# Side-chain replacements in a nanobody against the dioxygenase LpxO

A site built largely of β-strands, mixing aromatic, aliphatic and charged side chains, poses a problem of exchange: whatever a binder shields from water needs a suitable new partner. Here the target is LpxO, an Fe(2+)/α-ketoglutarate-dependent dioxygenase from Gammaproteobacteria, and the binder is a 123-residue nanobody. Nothing is measured in a laboratory: all structures and effects on binding are computed predictions.

Target sequence, possibly a single domain: MFATLPDGSRLPRHRDPYAGSLRFHLGLATPNDDRCFIEVDGQRYSWRDGEGVLFDETYIHYAENTSGENRLILFCDIERPMRYRWAQKS

Starting nanobody: QVQLQESGGGLVQAGSSLRLACAATGSISSIIVMGWYRQAPGKQRGMVAIIFSDGTTRYADSVKGRFTISRDNAKNTVYLQMNSLKPEDTATYYCHAAFRDDDGDDVDLFVYWGQGTQVTVSS

The two are predicted to dock like this:
Amino acid sequence: MFATLPDGSRLPRHRDPYAGSLRFHLGLATPNDDRCFIEVDGQRYSWRDGEGVLFDETYIHYAENTSGENRLILFCDIERPMRYRWAQKS
Amino acid sequence: QVQLQESGGGLVQAGSSLRLACAATGSISSIIVMGWYRQAPGKQRGMVAIIFSDGTTRYADSVKGRFTISRDNAKNTVYLQMNSLKPEDTATYYCHAAFRDDDGDDVDLFVYWGQGTQVTVSS
Repeated sequence: MFATLPDGSRLPRHRDPYAGSLRFHLGLATPNDDRCFIEVDGQRYSWRDGEGVLFDETYIHYAENTSGENRLILFCDIERPMRYRWAQKS
Repeated sequence: QVQLQESGGGLVQAGSSLRLACAATGSISSIIVMGWYRQAPGKQRGMVAIIFSDGTTRYADSVKGRFTISRDNAKNTVYLQMNSLKPEDTATYYCHAAFRDDDGDDVDLFVYWGQGTQVTVSS
């Protein structure tokens, strides 16, 4: 699924009760800026273009975007470890 | 395993056009998104244009109206038509793709980058 976090937006602190999966985000078009972030159990991550992150939504988390640009991600829930491969300069 | 092969870069004068191609080969399942990112020296890699499986497109503001992304689904190839090129478009252009392998309730994501193709625009 795809999600946009517009400039000036926030998602309030919450947690999900379901512990059967982890949440994955892949940055598709992001501000590349620390002012656009998610915080999970006190640990911050700021999305970057082409980078993925896996986190546990049963911890308290929130997100904010004050970067001046919109954030677009791909997200899904993963029941097992995600396979992640980079086809970089070879 | 999937490989992304870019082509079409080069050295051109400002105002010229180039067409980049990125072919995805190998064991390809469901394409989620393909696109182009670029990186100039000393800058972070940034999105230029992406195309989703449903054909929807997104562009960086700096290229809207000048660049067009398109896809040939039969060949698993995306193209970037770059018109009215400017010196600030000078960068290494990277193909990017995310593929999904959904086996029932399991979801595997594969993220690939191409090797990069240089585009240099002289004034």

Numbering runs sequentially along each chain and follows no antibody scheme. Every replacement is in the nanobody, and each round builds on, and is compared with, the best design so far.

## Round 1: Phe110→Tyr

With Phe110→Tyr in CDR3, predicted affinity rises, and the replacement is kept. The starting design cannot be placed reliably on the target, whereas the variant can, with Tyr110 grazing target Arg85. The added hydroxyl may suit this polar neighbourhood, but so light a contact hardly explains the gain.

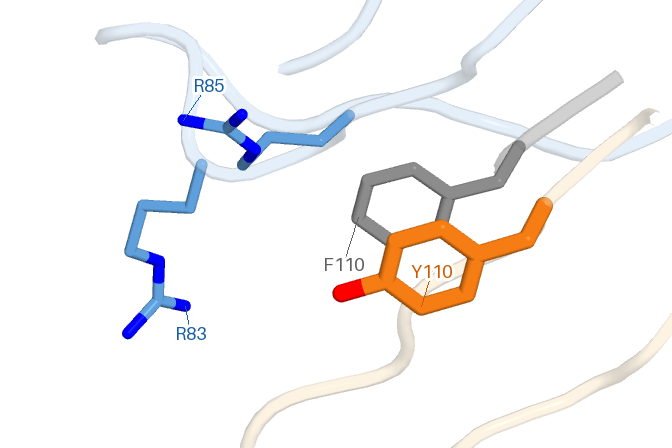
Phe110→Tyr near target Arg83 and Arg85, with the old side chain gray, the new one orange and target residues blue. In every panel, a dashed line is a polar contact in that particular model; only those that persist from model to model count as bonds in the text.

## Round 2: Arg58→Gln, Ala98→Ile, Asp108→Glu

Combining Arg58→Gln in CDR2 with Ala98→Ile and Asp108→Glu in CDR3 sharply decreases predicted affinity. Beforehand, Arg58 rests against target Leu72, Ala98 brushes Leu74, and Asp108 just reaches Arg83 and Tyr84. The variant has no dependable placement, and no single replacement can be blamed.

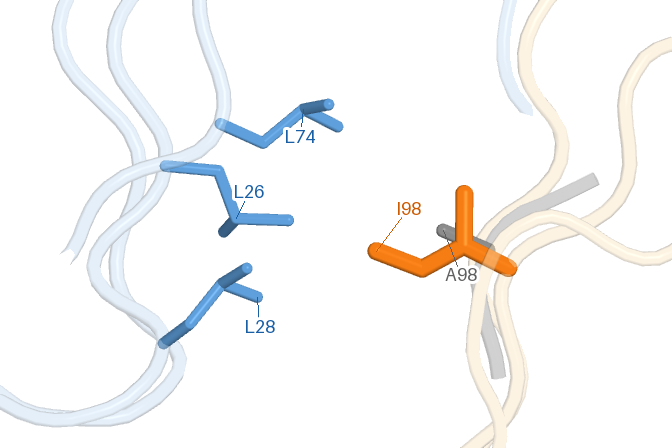
Ala98→Ile with target Leu26, Leu28 and Leu74.

## Round 3: Ile50→Val, Phe52→Tyr, Tyr112→Phe

Ile50→Val and Phe52→Tyr in CDR2, with Tyr112→Phe in CDR3, score far below the best design so far. Ile50 lightly touches target Leu28 and Leu72, Phe52 lies against Phe2 and Leu72, and Tyr112 skims Ala87. Shortening one side chain and adding a hydroxyl to another could spoil the nonpolar CDR2 contact, but the variant's position is too uncertain to tell.

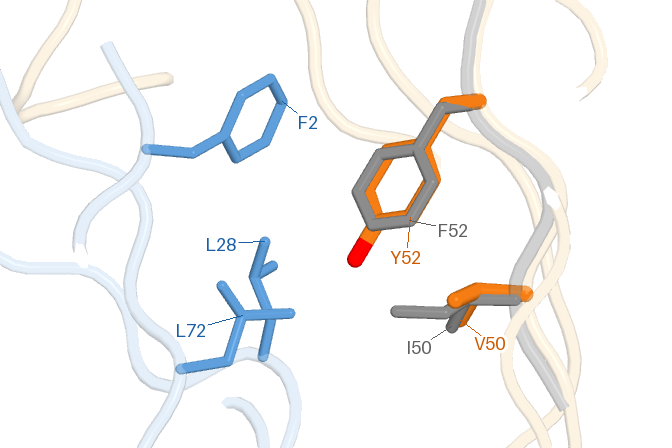
Phe52→Tyr and Ile50→Val, laid onto the earlier pose, with target Phe2, Leu28 and Leu72.

## Round 4: Asp106→Arg

Asp106→Arg in CDR3 leaves predicted affinity essentially unchanged. The aspartate forms a salt bridge with target Arg83, while the arginine makes no lasting contact. The bridge apparently contributes little, perhaps because water solvates both charges nearly as well.

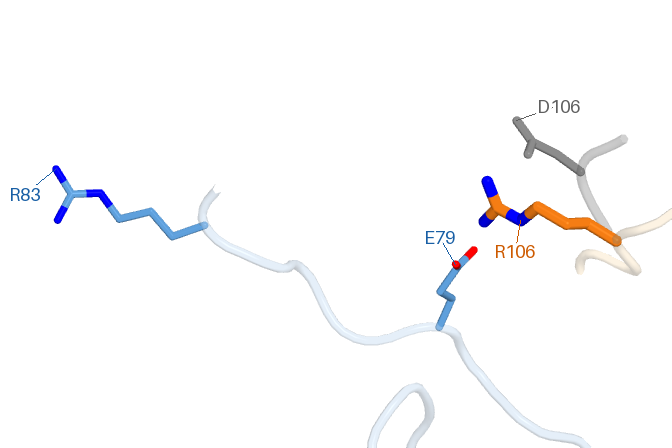
Asp106→Arg with target Glu79 and Arg83.

## Round 5: Arg58→Tyr, Leu109→Pro, Val111→Asp

Predicted affinity falls with Arg58→Tyr, Leu109→Pro and Val111→Asp, and no reliable pose remains. In the parent, Arg58 meets target Leu72. Leu109 nestles against Phe24, Leu74, Cys76 and Tyr84, hydrogen bonding to the last through its backbone, while Val111 contacts Leu26 and pairs backbones with Ala87. Proline lacks a backbone NH and aspartate brings charge to a nonpolar contact, so either could disrupt this CDR3 stretch.

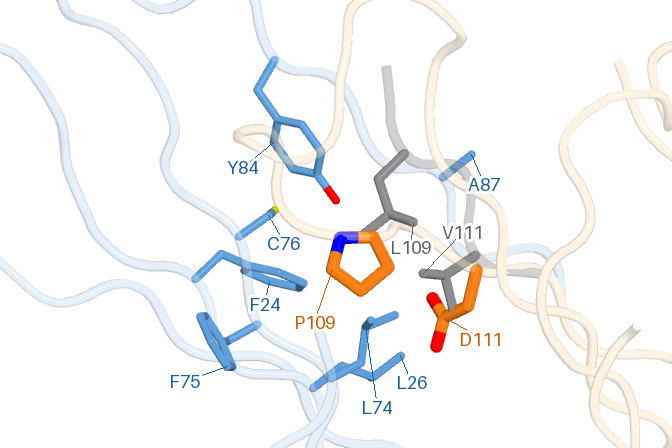
Leu109→Pro and Val111→Asp, laid onto the earlier pose, with target Phe24, Leu26, Leu74, Cys76, Tyr84 and Ala87.

## Round 6: Asp108→Thr, Leu109→Phe

The pair Asp108→Thr and Leu109→Phe scores below the best design so far and cannot be positioned with confidence. Threonine removes a negative charge near target Arg83, and phenylalanine may be too bulky for leucine's place among Phe24, Leu74 and Cys76. Their effects are not separable.

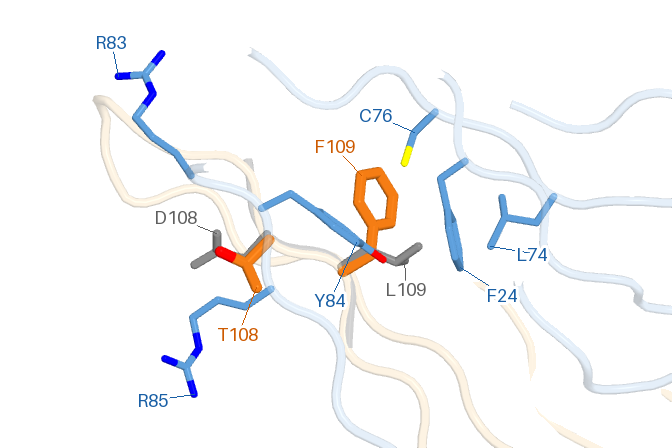
Leu109→Phe and Asp108→Thr, laid onto the earlier pose, with target Phe24, Leu74, Cys76, Arg83, Tyr84 and Arg85.

## Round 7: Tyr110→Val, Tyr112→Trp

Predicted affinity holds level with Tyr110→Val and Tyr112→Trp. Both tyrosines make only glancing contacts, whereas Val110 sits against target Arg85 and Trp112 covers Ala87 and Lys89. Nanobody Asp101 also gains a salt bridge to Arg85. Extra contact here brings no net benefit, so the pair is dropped.

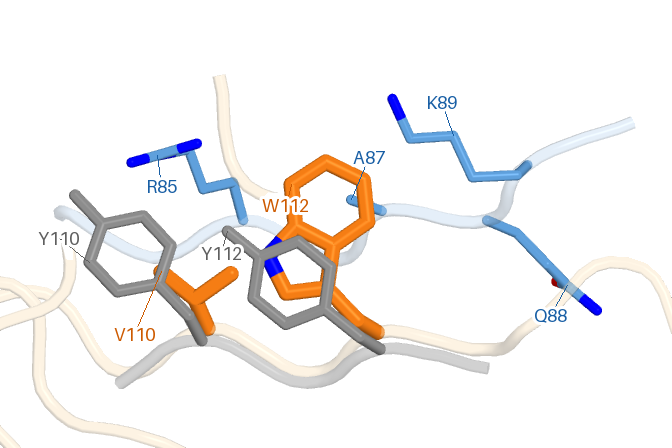
Tyr112→Trp and Tyr110→Val with target Arg85, Ala87, Gln88 and Lys89.

## Round 8: Asp106→Asn

Asp106→Asn scores about level with the best design so far. The neutral amide trades the salt bridge with target Arg83 for a faint touch, and nanobody Leu109 loses its packing against Tyr84. Again, the negative charge appears dispensable.

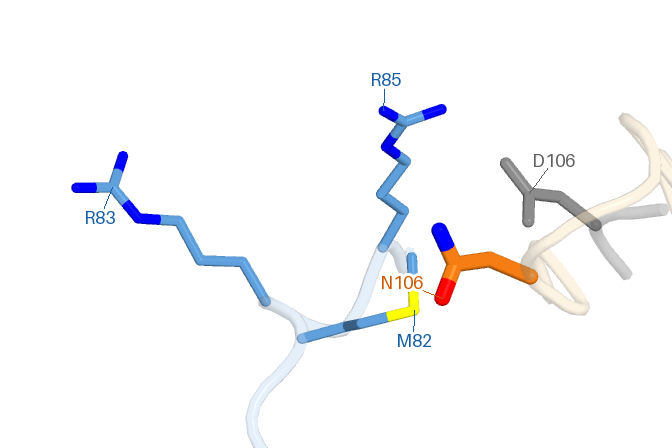
Asp106→Asn with target Met82, Arg83 and Arg85.

## Round 9: Ala98→Phe, Val111→Ser

With Ala98→Phe and Val111→Ser, predicted affinity increases greatly, and both are carried forward. Where alanine scarcely reaches target Leu74, Phe98 engages Phe24, Leu26, Leu74 and Trp86. Ser111 gives up valine's contact with Leu26, hydrogen bonds to the Gly50 backbone, lies against Trp86, and extends backbone pairing from Ala87 to Lys89.

The pose shifts as well. Nanobody Ile50, Thr56 and His96 settle against target Leu28, Phe2 and Gly50, respectively, while nanobody Ile32, Gln44 and Met47 lose contacts with target Phe2, Arg48 and Asp49. Plausibly the ring fills a hydrophobic hollow while the small serine lets the strands pair further, although neither is tested alone.

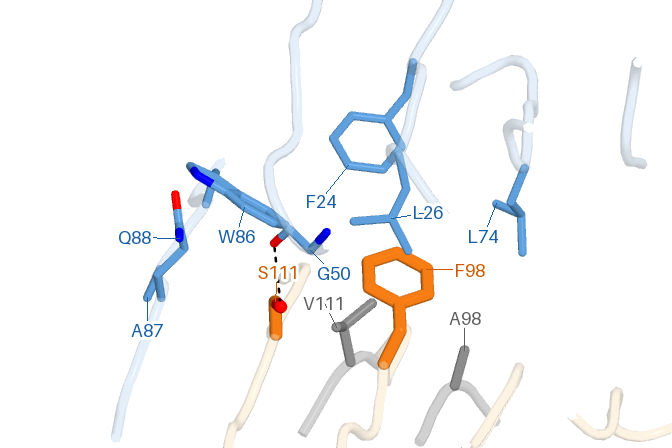
Val111→Ser and Ala98→Phe with target Phe24, Leu26, Gly50, Leu74, Trp86 and Ala87.

## Round 10: Asp106→Arg

In the new background, Asp106→Arg makes no appreciable difference to predicted affinity. The salt bridge to target Arg83 gives way to a positive charge close to Arg83 and Arg85. Nanobody Tyr110 gains packing against Arg85, while Thr56, Asp108 and Leu109 lose theirs against target Phe2, Arg85 and Tyr84. Even like charge seems tolerable here.

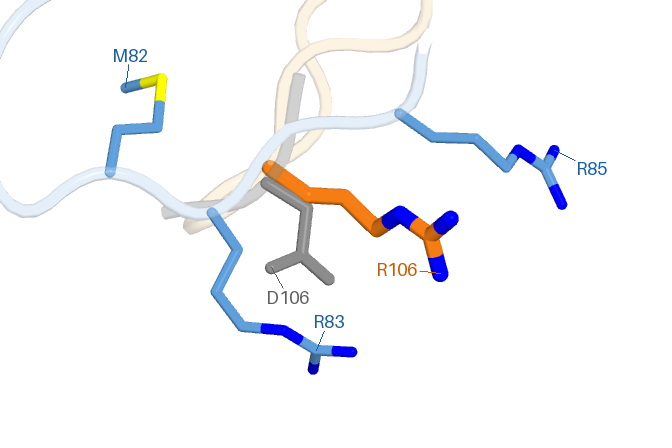
Asp106→Arg with target Met82, Arg83 and Arg85.

## Round 11: His96→Asn

Predicted affinity decreases with His96→Asn in CDR3. Histidine lies against target Gly50, whereas the smaller asparagine finds no steady partner. Nanobody Met47 regains a backbone hydrogen bond to target Asp49. The packing losses at Thr56, Asp108 and Leu109 match those tolerated in round 10, which points to the missing ring: glycine leaves backbone exposed for a flat side chain to cover.

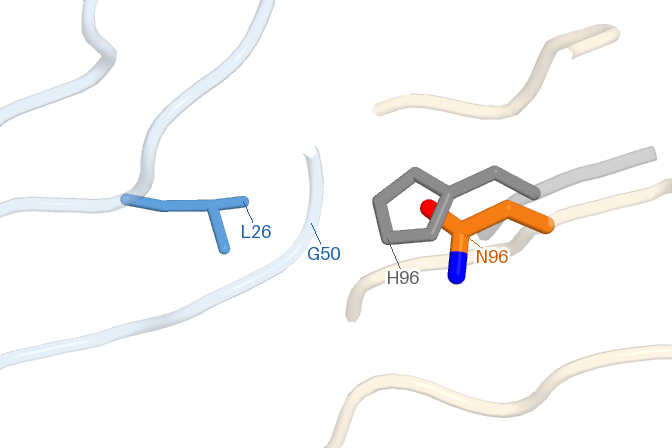
His96→Asn with target Leu26 and Gly50.

## Round 12: Arg58→Lys

Arg58→Lys scores on a par with the best design so far. Both side chains lie along target Phe2 and Leu72, suggesting that their shared aliphatic stem matters more than the head group. Nanobody Leu109 again loses target Tyr84, with no evident cost.

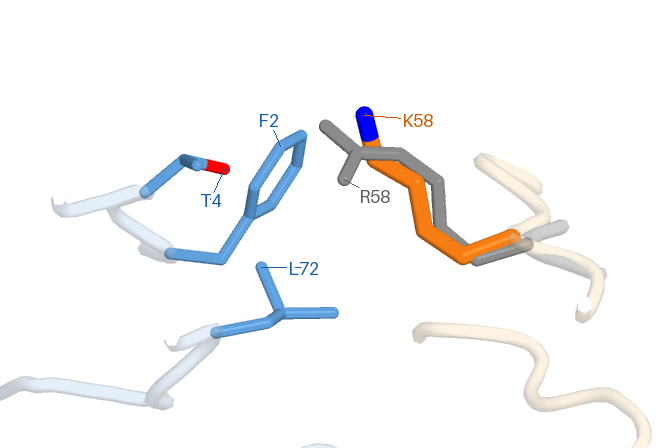
Arg58→Lys with target Phe2, Thr4 and Leu72.

## Round 13: Arg100→Ile, Ser111→Gly

When Arg100→Ile and Ser111→Gly are combined in CDR3, predicted affinity falls. Isoleucine cannot reproduce arginine's hydrogen bond to the target Asp77 backbone. Glycine keeps the pairing with Ala87 and Lys89 but loses serine's Gly50 hydrogen bond and Trp86 contact. Either loss could be responsible, and new packing of nanobody His96 and Trp113 against target Leu26 and Gln88 does not compensate.

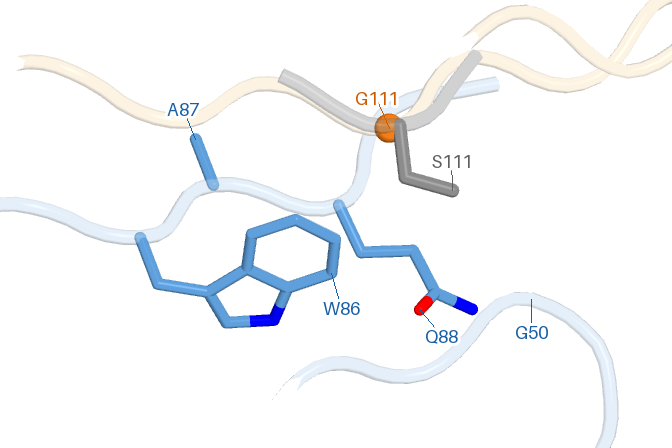
Ser111→Gly with target Gly50, Trp86, Ala87 and Gln88.

## Round 14: Asp106→Tyr

Predicted affinity stays about the same with Asp106→Tyr. In place of the salt bridge, tyrosine hydrogen bonds to target Arg83 and rests against both Arg83 and Arg85. Position 106 thus appears indifferent to acidic, basic, amide or aromatic character.

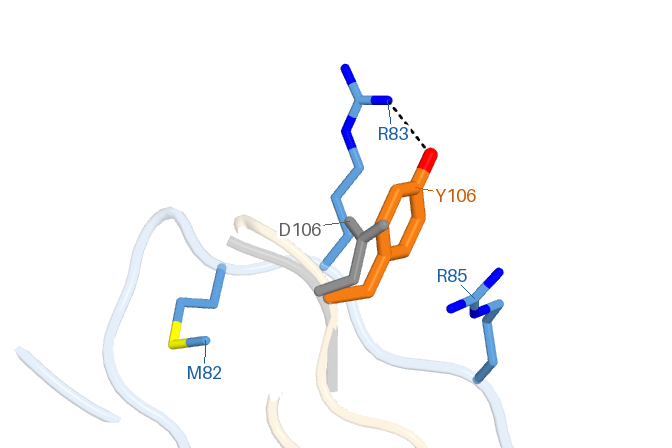
Asp106→Tyr with target Met82, Arg83 and Arg85.

## Round 15: Asp108→Glu, Leu109→Phe

Asp108→Glu with Leu109→Phe scores below the best design so far. Aspartate bridges target Arg83 and Arg85, glutamate only Arg85. Phe109 retains leucine's neighbours, target Phe24, Ile78, Tyr84 and Trp86, and its backbone bonds to Arg85 and Ala87. However, nanobody Phe98 loses target Leu74 and nanobody Arg100 loses Asp77, hinting that added bulk displaces nearby residues.

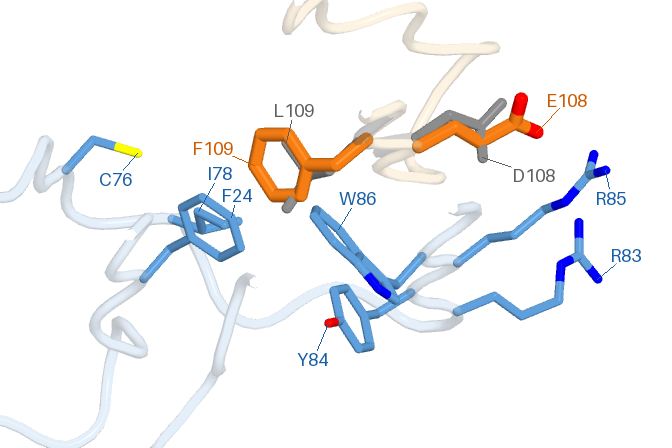
Leu109→Phe and Asp108→Glu with target Phe24, Ile78, Arg83, Tyr84, Arg85 and Trp86.

## Round 16: Leu109→Phe, Tyr110→Phe

Predicted affinity decreases with Leu109→Phe and Tyr110→Phe. Both positions keep their contacts, with 110 still against target Ala87, yet nanobody Phe98 and Arg100 lose the same partners as in round 15. Phe109 is the shared replacement, so crowding by its ring is the likely, though not isolated, cause.

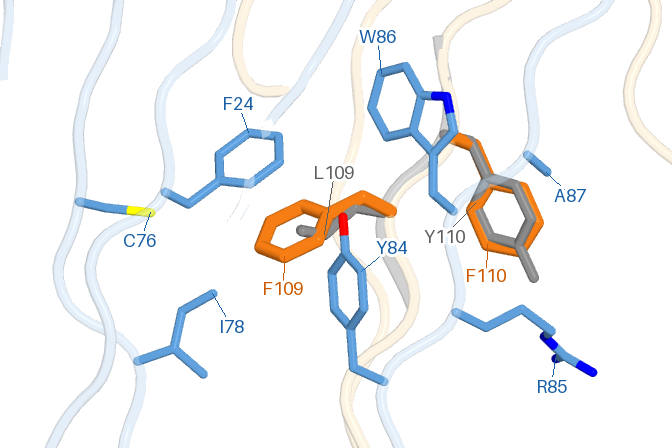
Leu109→Phe and Tyr110→Phe with target Phe24, Ile78, Tyr84, Arg85, Trp86 and Ala87.

## Round 17: Arg58→Lys, Asp106→Arg, Tyr110→Leu

With Arg58→Lys, Asp106→Arg and Tyr110→Leu, predicted affinity rises, and all three are kept. Lys58 preserves contact with target Phe2 and Leu72, and Leu110 with Ala87. Arg106 lies against Arg83 despite their like charges, while nanobody Asp105 takes over the salt bridge and Ser111 gains contact with target Gln88. The first two replacements are neutral individually, so the gain may come from Leu110 or from the combination.

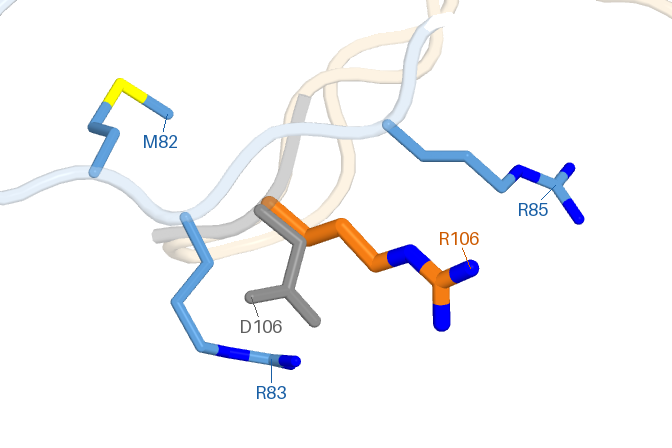
Asp106→Arg with target Met82, Arg83 and Arg85.

## The best design and what the predictions favor

The round 17 design is the best overall, differing from the start by Arg58→Lys, Ala98→Phe, Asp106→Arg, Phe110→Leu and Val111→Ser. Its predicted affinity is far higher than at the start, although the modelled interface is only moderately confident.

Final nanobody: QVQLQESGGGLVQAGSSLRLACAATGSISSIIVMGWYRQAPGKQRGMVAIIFSDGTTKYADSVKGRFTISRDNAKNTVYLQMNSLKPEDTATYYCHAFFRDDDGDRVDLLSYWGQGTQVTVSS

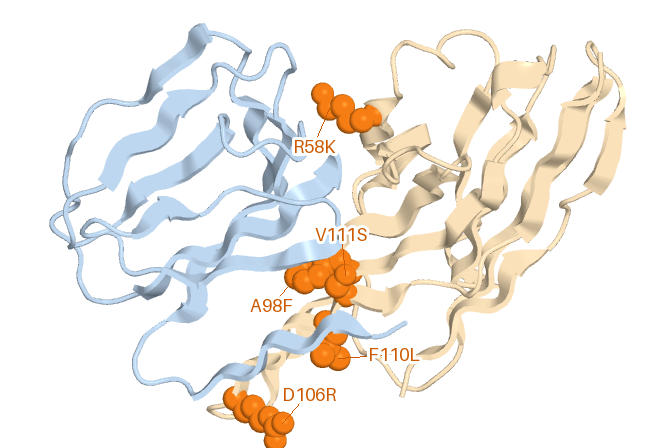
The final complex, with the target pale blue, the nanobody pale orange and side chains that differ from the start as orange spheres.

The predictions favor a CDR3 that runs as a strand along target Arg83 to Lys89, pairing backbones through nanobody residues 105, 107, 109, 111 and 113. Aromatic Phe98 and aliphatic Leu109 cover the hydrophobic patch around target Phe24 and Trp86. A small hydroxyl-bearing residue at 111 and histidine at 96 suit Gly50, while nanobody Arg100 reaches the Asp77 backbone and Asp108 pairs with Arg85. In CDR2, nonpolar Ile50 and Phe52 and a long-stemmed residue at 58 cover target Phe2, Leu28, Leu72 and Leu74.

Nanobody position 106 is permissive, and extra contact at 110 and 112 does not guarantee a gain. The clearest replacement to avoid is asparagine at 96. Phenylalanine or proline at 109, aspartate or glycine at 111, isoleucine at 100, and valine at 50 or tyrosine at 52 also appear unfavorable, though each is seen only in combination.